# Shaping an antibody against indole-3-glycerol phosphate synthase

The surface this binder covers consists mostly of loops, with a few helical residues, and it mixes charged side chains with small nonpolar patches. It belongs to indole-3-glycerol phosphate synthase (trpC) from Aeropyrum pernix, an enzyme of tryptophan biosynthesis.

Target sequence: MRDSFLQKAIASAKDRTSLLEEIAGNCSPKPGRPSLSSSIREWVYRVGGAVIAEYKRCSPSAGAISTLDPVSYVQATRDASAAYSVLTEPNWFCGSIELIPYFARYKPVLAKDFIVSETQIRIAACMGASAALLIMEALTPRELQELAAAASRYGVEVLVETPDASHAVEASRLAPGSIIGVNSRDLKTLRVDYEAMLREVSKAREQLPGEVILVAESGIDSPDKALKAFKAGAQAILVGTAFMKNPQLREKILAELLQIP

Starting antibody Fv: VH: EVQLVQSGAEVKKPGESLKISCKGSGYSFTDYWIEWVRQMPGKGLEWMGEIDPDSDYTKYEKNFKGQVTISADKSISTAYLQWSSLKASDTAMYYCARGTYWDSSPEWAFDIWGQGTLVTVSS VL: EIVLTQSPGTLSLSPGERATLSCRSSQSFEEDEQYTYLHWYQQKPGQAPRLLIYKVSNRFSGIPDRFSGSGSGTDFTLTISRLEPEDFAVYYCMQGWHYPQTFGGGTKVEIK

Predicted complex (target, then binder):
């Protein structure tokens, strides 16, 4: 019987949690972590949209993506970025919790991992993360609620990643106040469905209160795709591999943002 | 040997239901996706959708969603494509194919194909 | 949706000649060649397709070394270095990375 990538990632995350508890001990969240949601709202107000730049050295389907070090990536991206998404998953994404501080000194950081335990959230905050990813498809409704509550206790915002508008609406009810992501990548196949993501962002925008921040994830690799995501109703876009390979793309996206009224 | 064997040709009238089958053998059926591909007469190949037989997770191409149902019975290593109400425009050859996985070579390619099921829908 | 445009539509050649088939994507696959799930299939008359090349340049098991693939970005090529009589068929490219998965319109390689 063959497990999906998501099933394998969840199992790995559960195993890693025991080790994390031994390594991290009882660390406390860093004080003074900036708000991810506030940064996104500021960029939306001033420019019409926000960019979350993702640092991702590897992926399950591609293996190694880039040798670009964290300092060089920040230098290339910080001027046009509202926040960073930092992969902390070590097995398929070549990430580490130790990467967070390199980014957190400059911008709010979303800790991007398969989060199944509040220990993961606490440790991310110890390293300076402002927010943590919760993957709706990886969690039961009760688990999502419990992890969101734990994040609140640690002063950590939540981005709930969802596959479509109906799940986005449900996630907003289960985890009030969270940032909601619509992901163009199918977590069972790892394939991208960009056009479906645009439709689902538009549907979610219609059904959610205006104050709920919507993030379009995966498959945004050109200024045209970025513009379409914002026009569909996303306040932010999350861009990974495209920025890892071509940092100049951010300047082109910024030019498009300045044309949105 | 690894193979996919599809059910035989069908001649149907508009409005009738139909369920065609794709039986895998010589491999672990639940380790691979089953893909469905339409080829209209004289035309190219069109992806219709897919199923993971282990979890019953399905994904459809937009224009086929709601028009067909993809299902599987892993206890007999068989996938199905079915219509509740056929149209004349459904006349085509229908292939099933084995889809690999993101971490299995040949990644996301269709490495084994069924022989096809010709469906003819006419008055 | 990614449109794959194959050219030429028909390629009339003799056995022993080199065939060069083009597949152009309406969008770059962006993530790089490592992400590029661009595949080539052969379909002989009355038969199901069979896999030739996967991920741009990898020959599938049992495929003769006269078949090769190359390309990046939006431009991909299938090359048959020396046509054999059994190679006269229709060739399709396919992308498996984006939903919906899509095929090119095909290139028919026929005997001159």
């Amino acid at each position: 019987m063959r497990d999906s990538f998501l099933q394998k990632a969840i199992a790995s995350a559960k195993d890693r949690t025991s080790l994390l508890e031994e390594i991290a001990g009882n660390c406390s969240p860093k004080p003074g972590r900036p708000s991810l949601s506030s940064s996104i709202r500021e960029w939306v107000y001033r420019v019409g949209g926000a960019v979350i730049a993702e640092y991702k050295r590897c992926s399950p389907s591609a293996g190694a993506i880039s040798t670009l070090d964290p300092v060089s990536y920040v230098q290339a991206t910080r001027d046009a970025s509202a926040a960073y998404s930092v992969l902390t998953e070590p097995n398929w994404f070549c990430g580490s919790i130790e990467l967070i501080p390199y980014f957190a000194r400059y911008k709010p950081v979303l800790a991007k991992d398969f989060i199944v335990s509040e220990t993961q959230i606490r440790i991310a905050a110890c390293m300076g993360a402002s927010a943590a990813l919760l993957i709706m498809e990886a969690l039961t409704p009760r688990e999502l609620q419990e992890l969101a509550a734990a994040a609140s206790r640690y002063g950590v915002e939540v981005l709930v990643e969802t596959p479509d508008a109906s799940h986005a609406v449900e996630a907003s009810r289960l985890a009030p106040g969270s940032i909601i992501g619509v992901n163009s990548r199918d977590l069972k196949t790892l394939r991208v469905d960009y056009e479906a993501m645009l439709r689902e962002v538009s549907k979610a925008r219609e059904q959610l209160p205006g104050e709920v921040i919507l993030v379009a994830e995966s498959g945004i690799d050109s200024p045209d795709k970025a513009l379409k995501a914002f026009k569909a109703g996303a306040q932010a876009i999350l861009v990974g591999t495209a920025f890892m390979k071509n940092p100049q793309l951010r300047e082109k996206i910024l030019a498009e943002l300045l044309q949105i009224p | 040997e690894v193979q996919l064997v599809q059910s035989g040709a069908e001649v149907k009238k508009p409005g009738e239901s139909l369920k065609i089958s794709c039986k895998g053998s010589g491999y672990s059926f639940t380790d691979y996706w089953i893909e469905w591909v339409r080829q209209m007469p004289g035309k190219g190949l069109e992806w219709m959708g897919e199923i993971d037989p282990d979890s019953d997770y399905t994904k459809y191409e937009k224009n086929f969603k709601g028009q067909v149902t993809i299902s599987a019975d892993k206890s007999i290593s068989t996938a199905y494509l079915q219509w509740s109400s056929l149209k004349a425009s459904d006349t085509a050859m229908y292939y099933c194919a084995r889809g690999t996985y993101w971490d299995s070579s040949p990644e996301w390619a269709f490495d084994i194909w069924g022989q096809g099921t010709l469906v003819t829908v006419s008055s | 949706e990614i449109v794959l445009t194959q050219s030429p539509g028909t390629l009339s050649l003799s056995p022993g000649e080199r065939a060069t088939l083009s597949c152009r994507s309406s969008q770059s696959f962006e993530e790089d060649e490592q992400y590029t799930y661009l595949h080539w299939y052969q379909q002989k008359p009355g038969q199901a397709p069979r896999l030739l090349i996967y991920k741009v340049s990898n020959r599938f098991s049992g495929i003769p070394d006269r078949f090769s693939g190359s390309g990046s970005g939006t431009d991909f090529t299938l090359t048959i270095s020396r046509l054999e009589p059994e190679d006269f068929a229709v060739y399709y490219c396919m992308q498996g990375w984006h939903y919906p998965q899509t095929f090119g319109g095909g290139t028919k390689v026929e005997i001159k």

Binder residues carry HC (heavy chain) or LC (light chain), and unprefixed residues belong to the target. Numbering runs sequentially along each chain. All structures and binding effects here are predictions from modelled interfaces, not measurements. Each trial is compared with the working design, the best variant so far.

## The CDR3 loops and CDR-L1

Trial 1 combines HC W108H in CDR-H3 with LC Y99G in CDR-L3. The starting design has no reliable placement on the target, so the old contacts are unknown. The predicted effect is probably to reduce binding. This variant cannot be placed reliably either, so contacts offer no explanation, and both swaps are dropped.

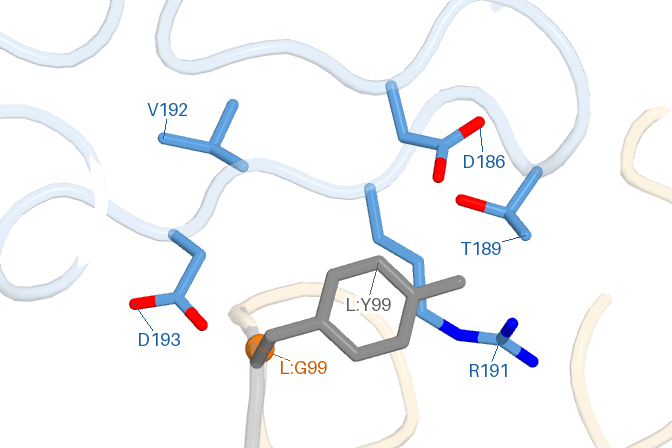
LC Y99G near target R191, V192 and D193, with the old side chain gray, the new one orange and target residues blue. The close-ups each come from a single predicted structure, whose polar contacts are dashed; the text follows the consensus of the predictions, so the two can differ.

Trial 2 pairs HC W102V in CDR-H3 with LC E30H in CDR-L1, again without known contacts. With these swaps, predicted affinity falls. The binding geometry remains uncertain, and neither swap can be blamed alone. The start remains the working design.

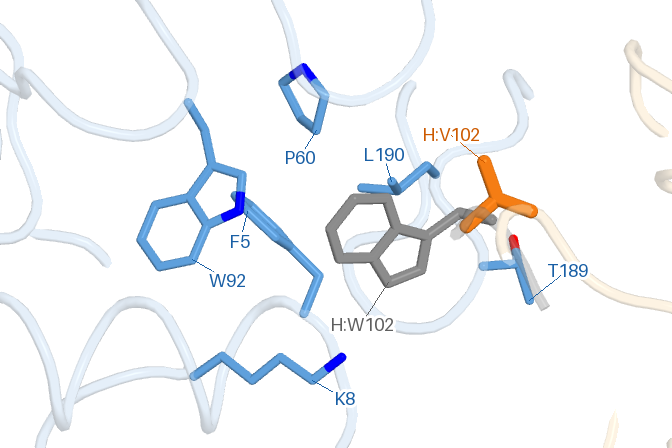
HC W102V with target F5, P60, W92 and L190.

Trial 3 replaces two tryptophans whose partners are unknown, through HC W108Y and LC W97Y. The pair is predicted to improve binding greatly and enters the working design.

The complex now has a defined arrangement. HC Y108 hydrogen-bonds to the backbone of T189 and lies against R191. LC Y97 hydrogen-bonds to S61 and R185, rests against S61 and V192, and pairs its backbone with that of V192. Tyrosine offers a smaller ring tipped with a hydroxyl, which plausibly suits these polar loops, though the contributions of the two swaps cannot be separated.

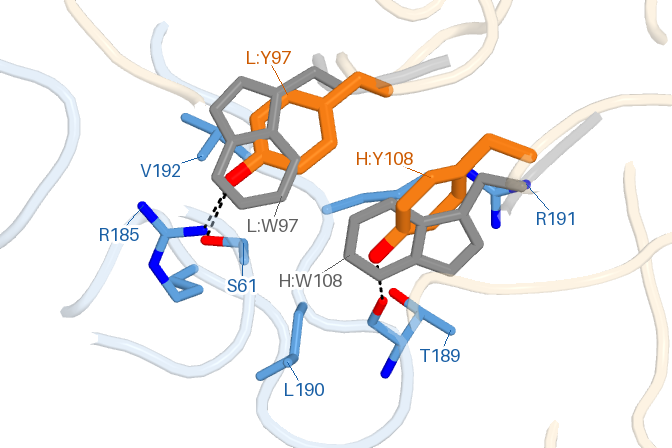
LC W97Y and HC W108Y with target S61, R185, T189, R191 and V192.

## Around the target loop from R185 to D193

Trial 4 makes LC Q101F in CDR-L3, where the glutamine lies against R191. The modelled binder holds the target far less firmly, and the swap is dropped. Phenylalanine still meets R191, but among other changes HC Y57 loses its packing with D186 and K188. A rigid ring may be too bulky here, disturbing the heavy chain's fit.

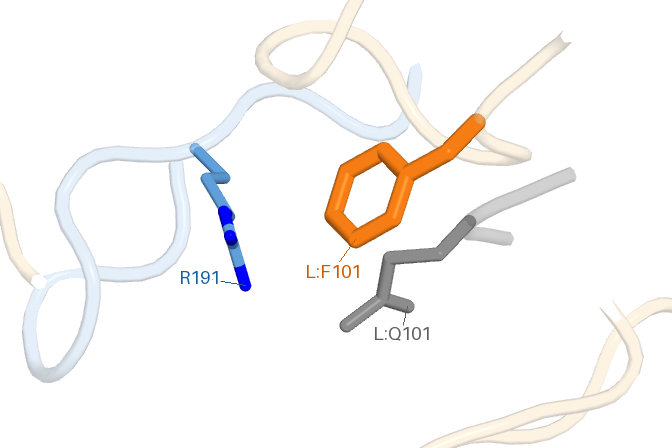
LC Q101F beside target R191.

Trial 5 makes HC Y57V in CDR-H2. The tyrosine hydrogen-bonds to D186 and rests against D186 and K188. After the swap, the binder is expected to hold on much more loosely than the working design does. No dependable placement remains. Valine lacks both the reach and the hydroxyl that this site appears to use, so tyrosine stays.

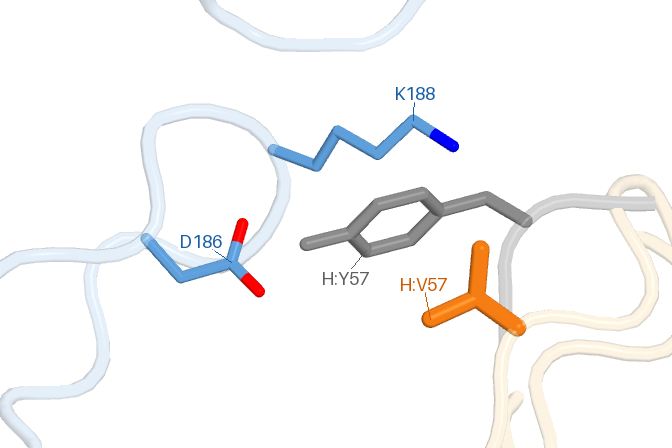
HC Y57V with target D186 and K188.

Trial 6 makes HC W33K in CDR-H1, where the tryptophan sits against T189. The model expects binding to fall sharply. Again the binder's position becomes uncertain. A flexible cation probably substitutes poorly for a broad ring beside a loop that already carries K188 and R191. Tryptophan is retained.

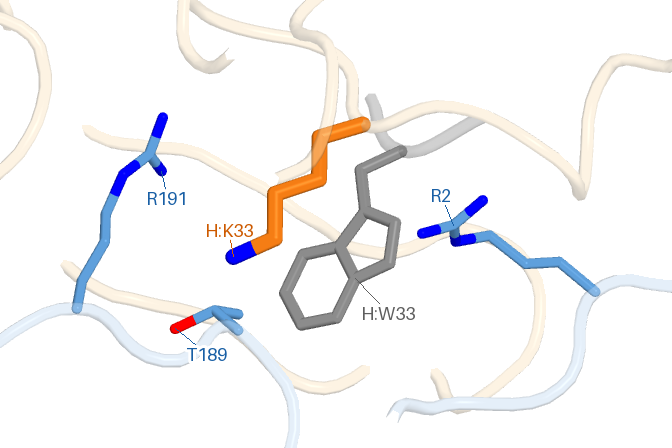
HC W33K with target R2, T189 and R191.

Trial 7 makes LC Y97M, removing the tyrosine that engages S61, R185 and V192. The swap does essentially nothing to predicted binding. Methionine gives up the side-chain hydrogen bonds, but touches R191 and preserves the backbone bond with V192. This suggests that the hydroxyl is dispensable, or that new contacts elsewhere compensate. The working design keeps tyrosine.

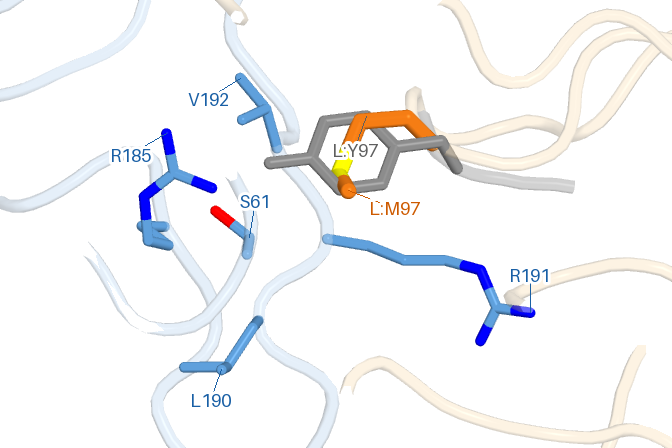
LC Y97M with target S61, R185, R191 and V192.

Trial 8 makes LC Q101N, shortening the side chain that meets R191 by one carbon. Computed affinity falls, and the swap is set aside. Asparagine only grazes R191, so it is probably too short to fill the space. New contacts elsewhere, including a salt bridge from LC E30 to R185, do not rescue it.

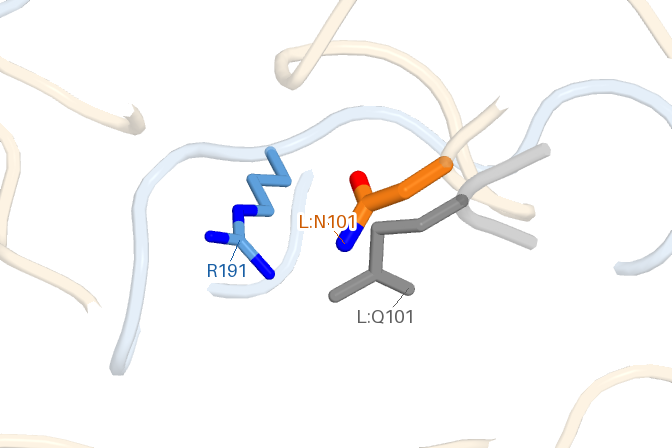
LC Q101N beside target R191.

Trial 9 makes LC Q101L at the same contact with R191. The swap is predicted to improve binding and joins the working design. Leucine keeps that contact, while HC S104 gains a hydrogen bond to R2. Arginine has a hydrocarbon stem beneath its charged tip, so it can accept a nonpolar neighbour. Leucine plausibly supplies more nonpolar surface than either amide without the bulk of phenylalanine.

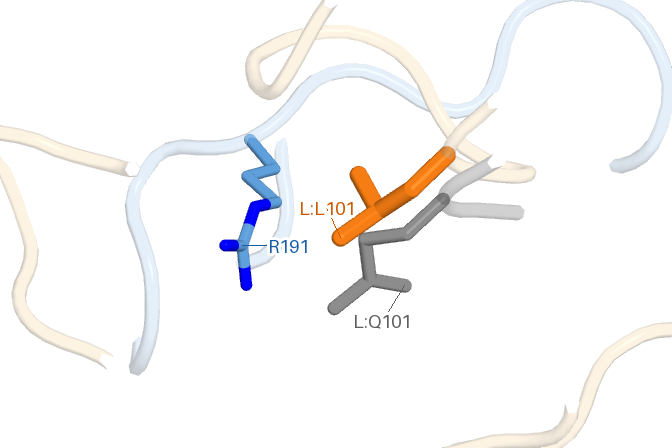
LC Q101L beside target R191.

## The patch around target F5 and L190

Trial 10 makes HC W102Y. The tryptophan spreads across F5, P60, S61, W92 and L190. In the prediction, the binder holds the target about as firmly as before. Tyrosine retains F5 and L190, while the binder shifts and R2 changes partners. A smaller aromatic ring seems sufficient after this adjustment, but tryptophan stays in the working design.

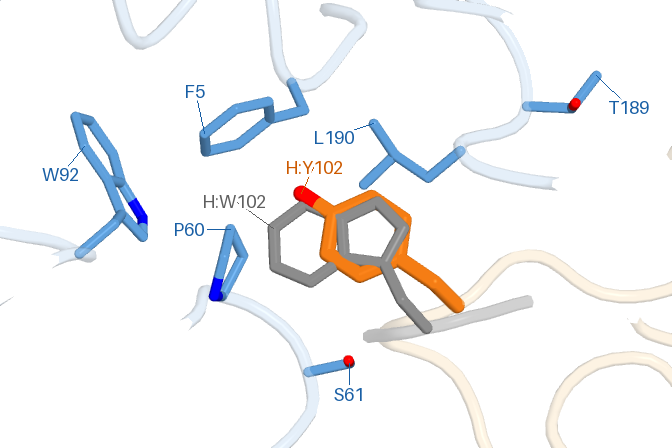
HC W102Y with target F5, P60, S61, W92 and L190.

## CDR-L1 and the wider interface

Trial 11 makes LC E31Y, where the glutamate lies against G219 and D221. After the swap, the binder is expected to hold on more tightly, and the tyrosine is carried forward. It contacts D221, A242, K245 and N246, with a hydrogen bond to N246. Nearby, LC E33 gains a salt bridge with R185. The broader contact is a likely reason for the gain. Relief of charge repulsion is less certain, since LC D32 now approaches D221.

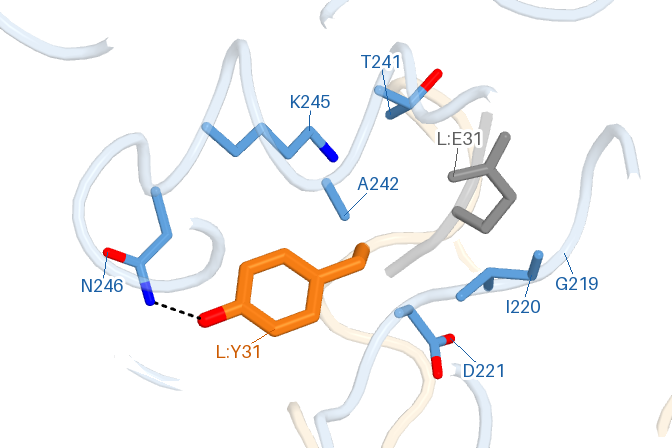
LC E31Y with target D221, A242, K245 and N246.

Trial 12 combines LC Q34A with LC L101W. The glutamine touches A62 and A64 and hydrogen-bonds to the A64 backbone, while the leucine meets R191. The model expects binding to fall steeply, so neither swap is kept.

Alanine now touches S61, and tryptophan still meets R191. However, HC E50 loses its salt bridge with R191, and HC Y57 loses its hold on D186. The resemblance to LC Q101F suggests crowding by a large ring, although this trial does not isolate it.

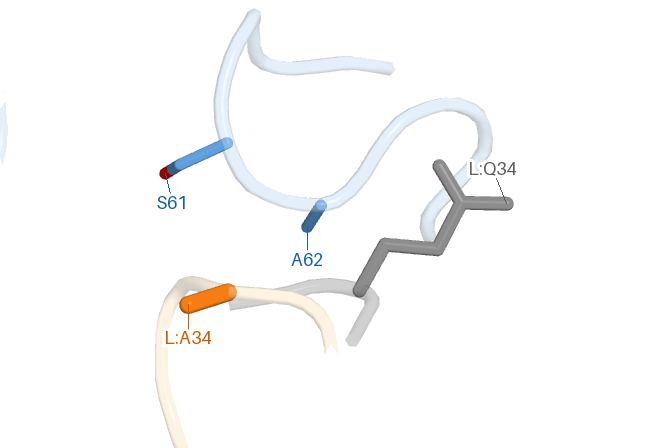
LC Q34A with target S61 and A62, the old binder laid onto the new pose.

Trial 13 pairs HC S55D in CDR-H2 with LC Q34G. The serine has no consistent target partner, and the glutamine engages A62 and A64. The predicted effect is to improve binding, and both swaps enter the working design.

HC D55 forms a salt bridge with K188, which also gains a salt bridge with HC D52 and contact with HC W33. LC G34 only brushes S61 and A62. Surrounding a lysine with carboxylates is a plausible source of the gain, but glycine may also help CDR-L1 settle, so neither swap takes sole credit.

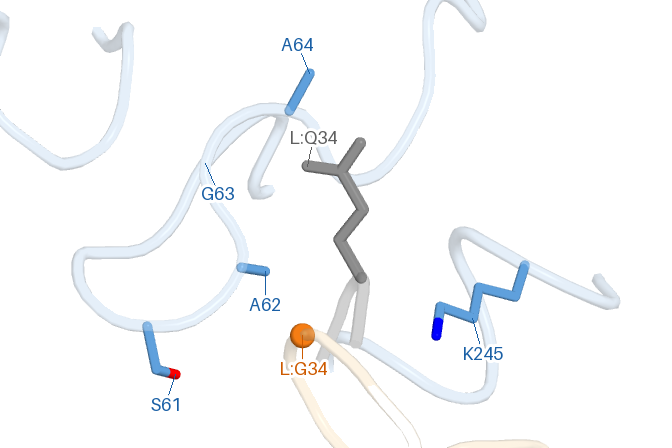
LC Q34G with target S61, A62 and A64.

## CDR-H3 beside target P60

Trial 14 combines HC W102E with HC D103Y. The tryptophan covers F5, P60, S61 and L190, while the aspartate has no persistent contact. Predicted affinity falls, and both swaps are dropped. Glutamate keeps only S61 and L190. The new tyrosine lies against P60 and hydrogen-bonds to its backbone. That gain may be too small to offset putting a charge on a largely nonpolar patch, though the swaps are not tested separately.

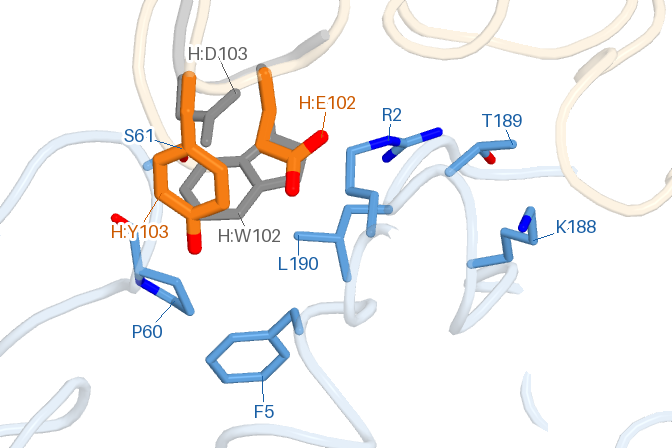
HC W102E and HC D103Y with target F5, P60, S61 and L190.

## The whole interface

The best design overall is the one from trial 13, predicted to bind far better than the start and with a confidently modelled interface. It carries HC S55D, HC W108Y, LC E31Y, LC Q34G, LC W97Y and LC Q101L.

Final sequence: VH: EVQLVQSGAEVKKPGESLKISCKGSGYSFTDYWIEWVRQMPGKGLEWMGEIDPDDDYTKYEKNFKGQVTISADKSISTAYLQWSSLKASDTAMYYCARGTYWDSSPEYAFDIWGQGTLVTVSS VL: EIVLTQSPGTLSLSPGERATLSCRSSQSFEYDEGYTYLHWYQQKPGQAPRLLIYKVSNRFSGIPDRFSGSGSGTDFTLTISRLEPEDFAVYYCMQGYHYPLTFGGGTKVEIK

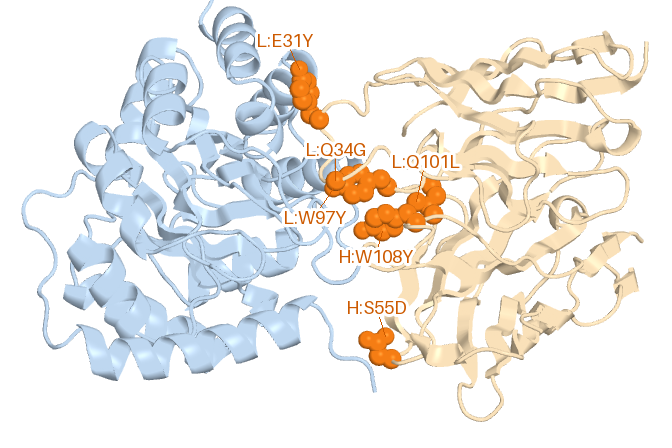
The final complex, with the target pale blue, the binder pale orange and side chains that differ from the start as orange spheres.

The predictions favor a binder built around the target loop from R185 to D193. Aromatic side chains at HC 33, HC 57 and HC 108 lie along it. Carboxylates at HC 52 and HC 55 meet K188, and another at HC 50 meets R191. LC 97 and LC 99 pair their backbones with V192, with tyrosine and methionine serving about equally at LC 97. At LC 101, medium-sized, nonpolar leucine fares best of the residues tried.

Beyond that loop, the predictions favor tryptophan or tyrosine at HC 102 over F5 and L190, and tyrosine at LC 31 reaching toward N246. They argue against a bulky ring or a short amide at LC 101, valine at HC 57 and lysine at HC 33. Less directly, since the evidence comes from paired swaps, they also argue against giving up the aromatic ring at HC 102.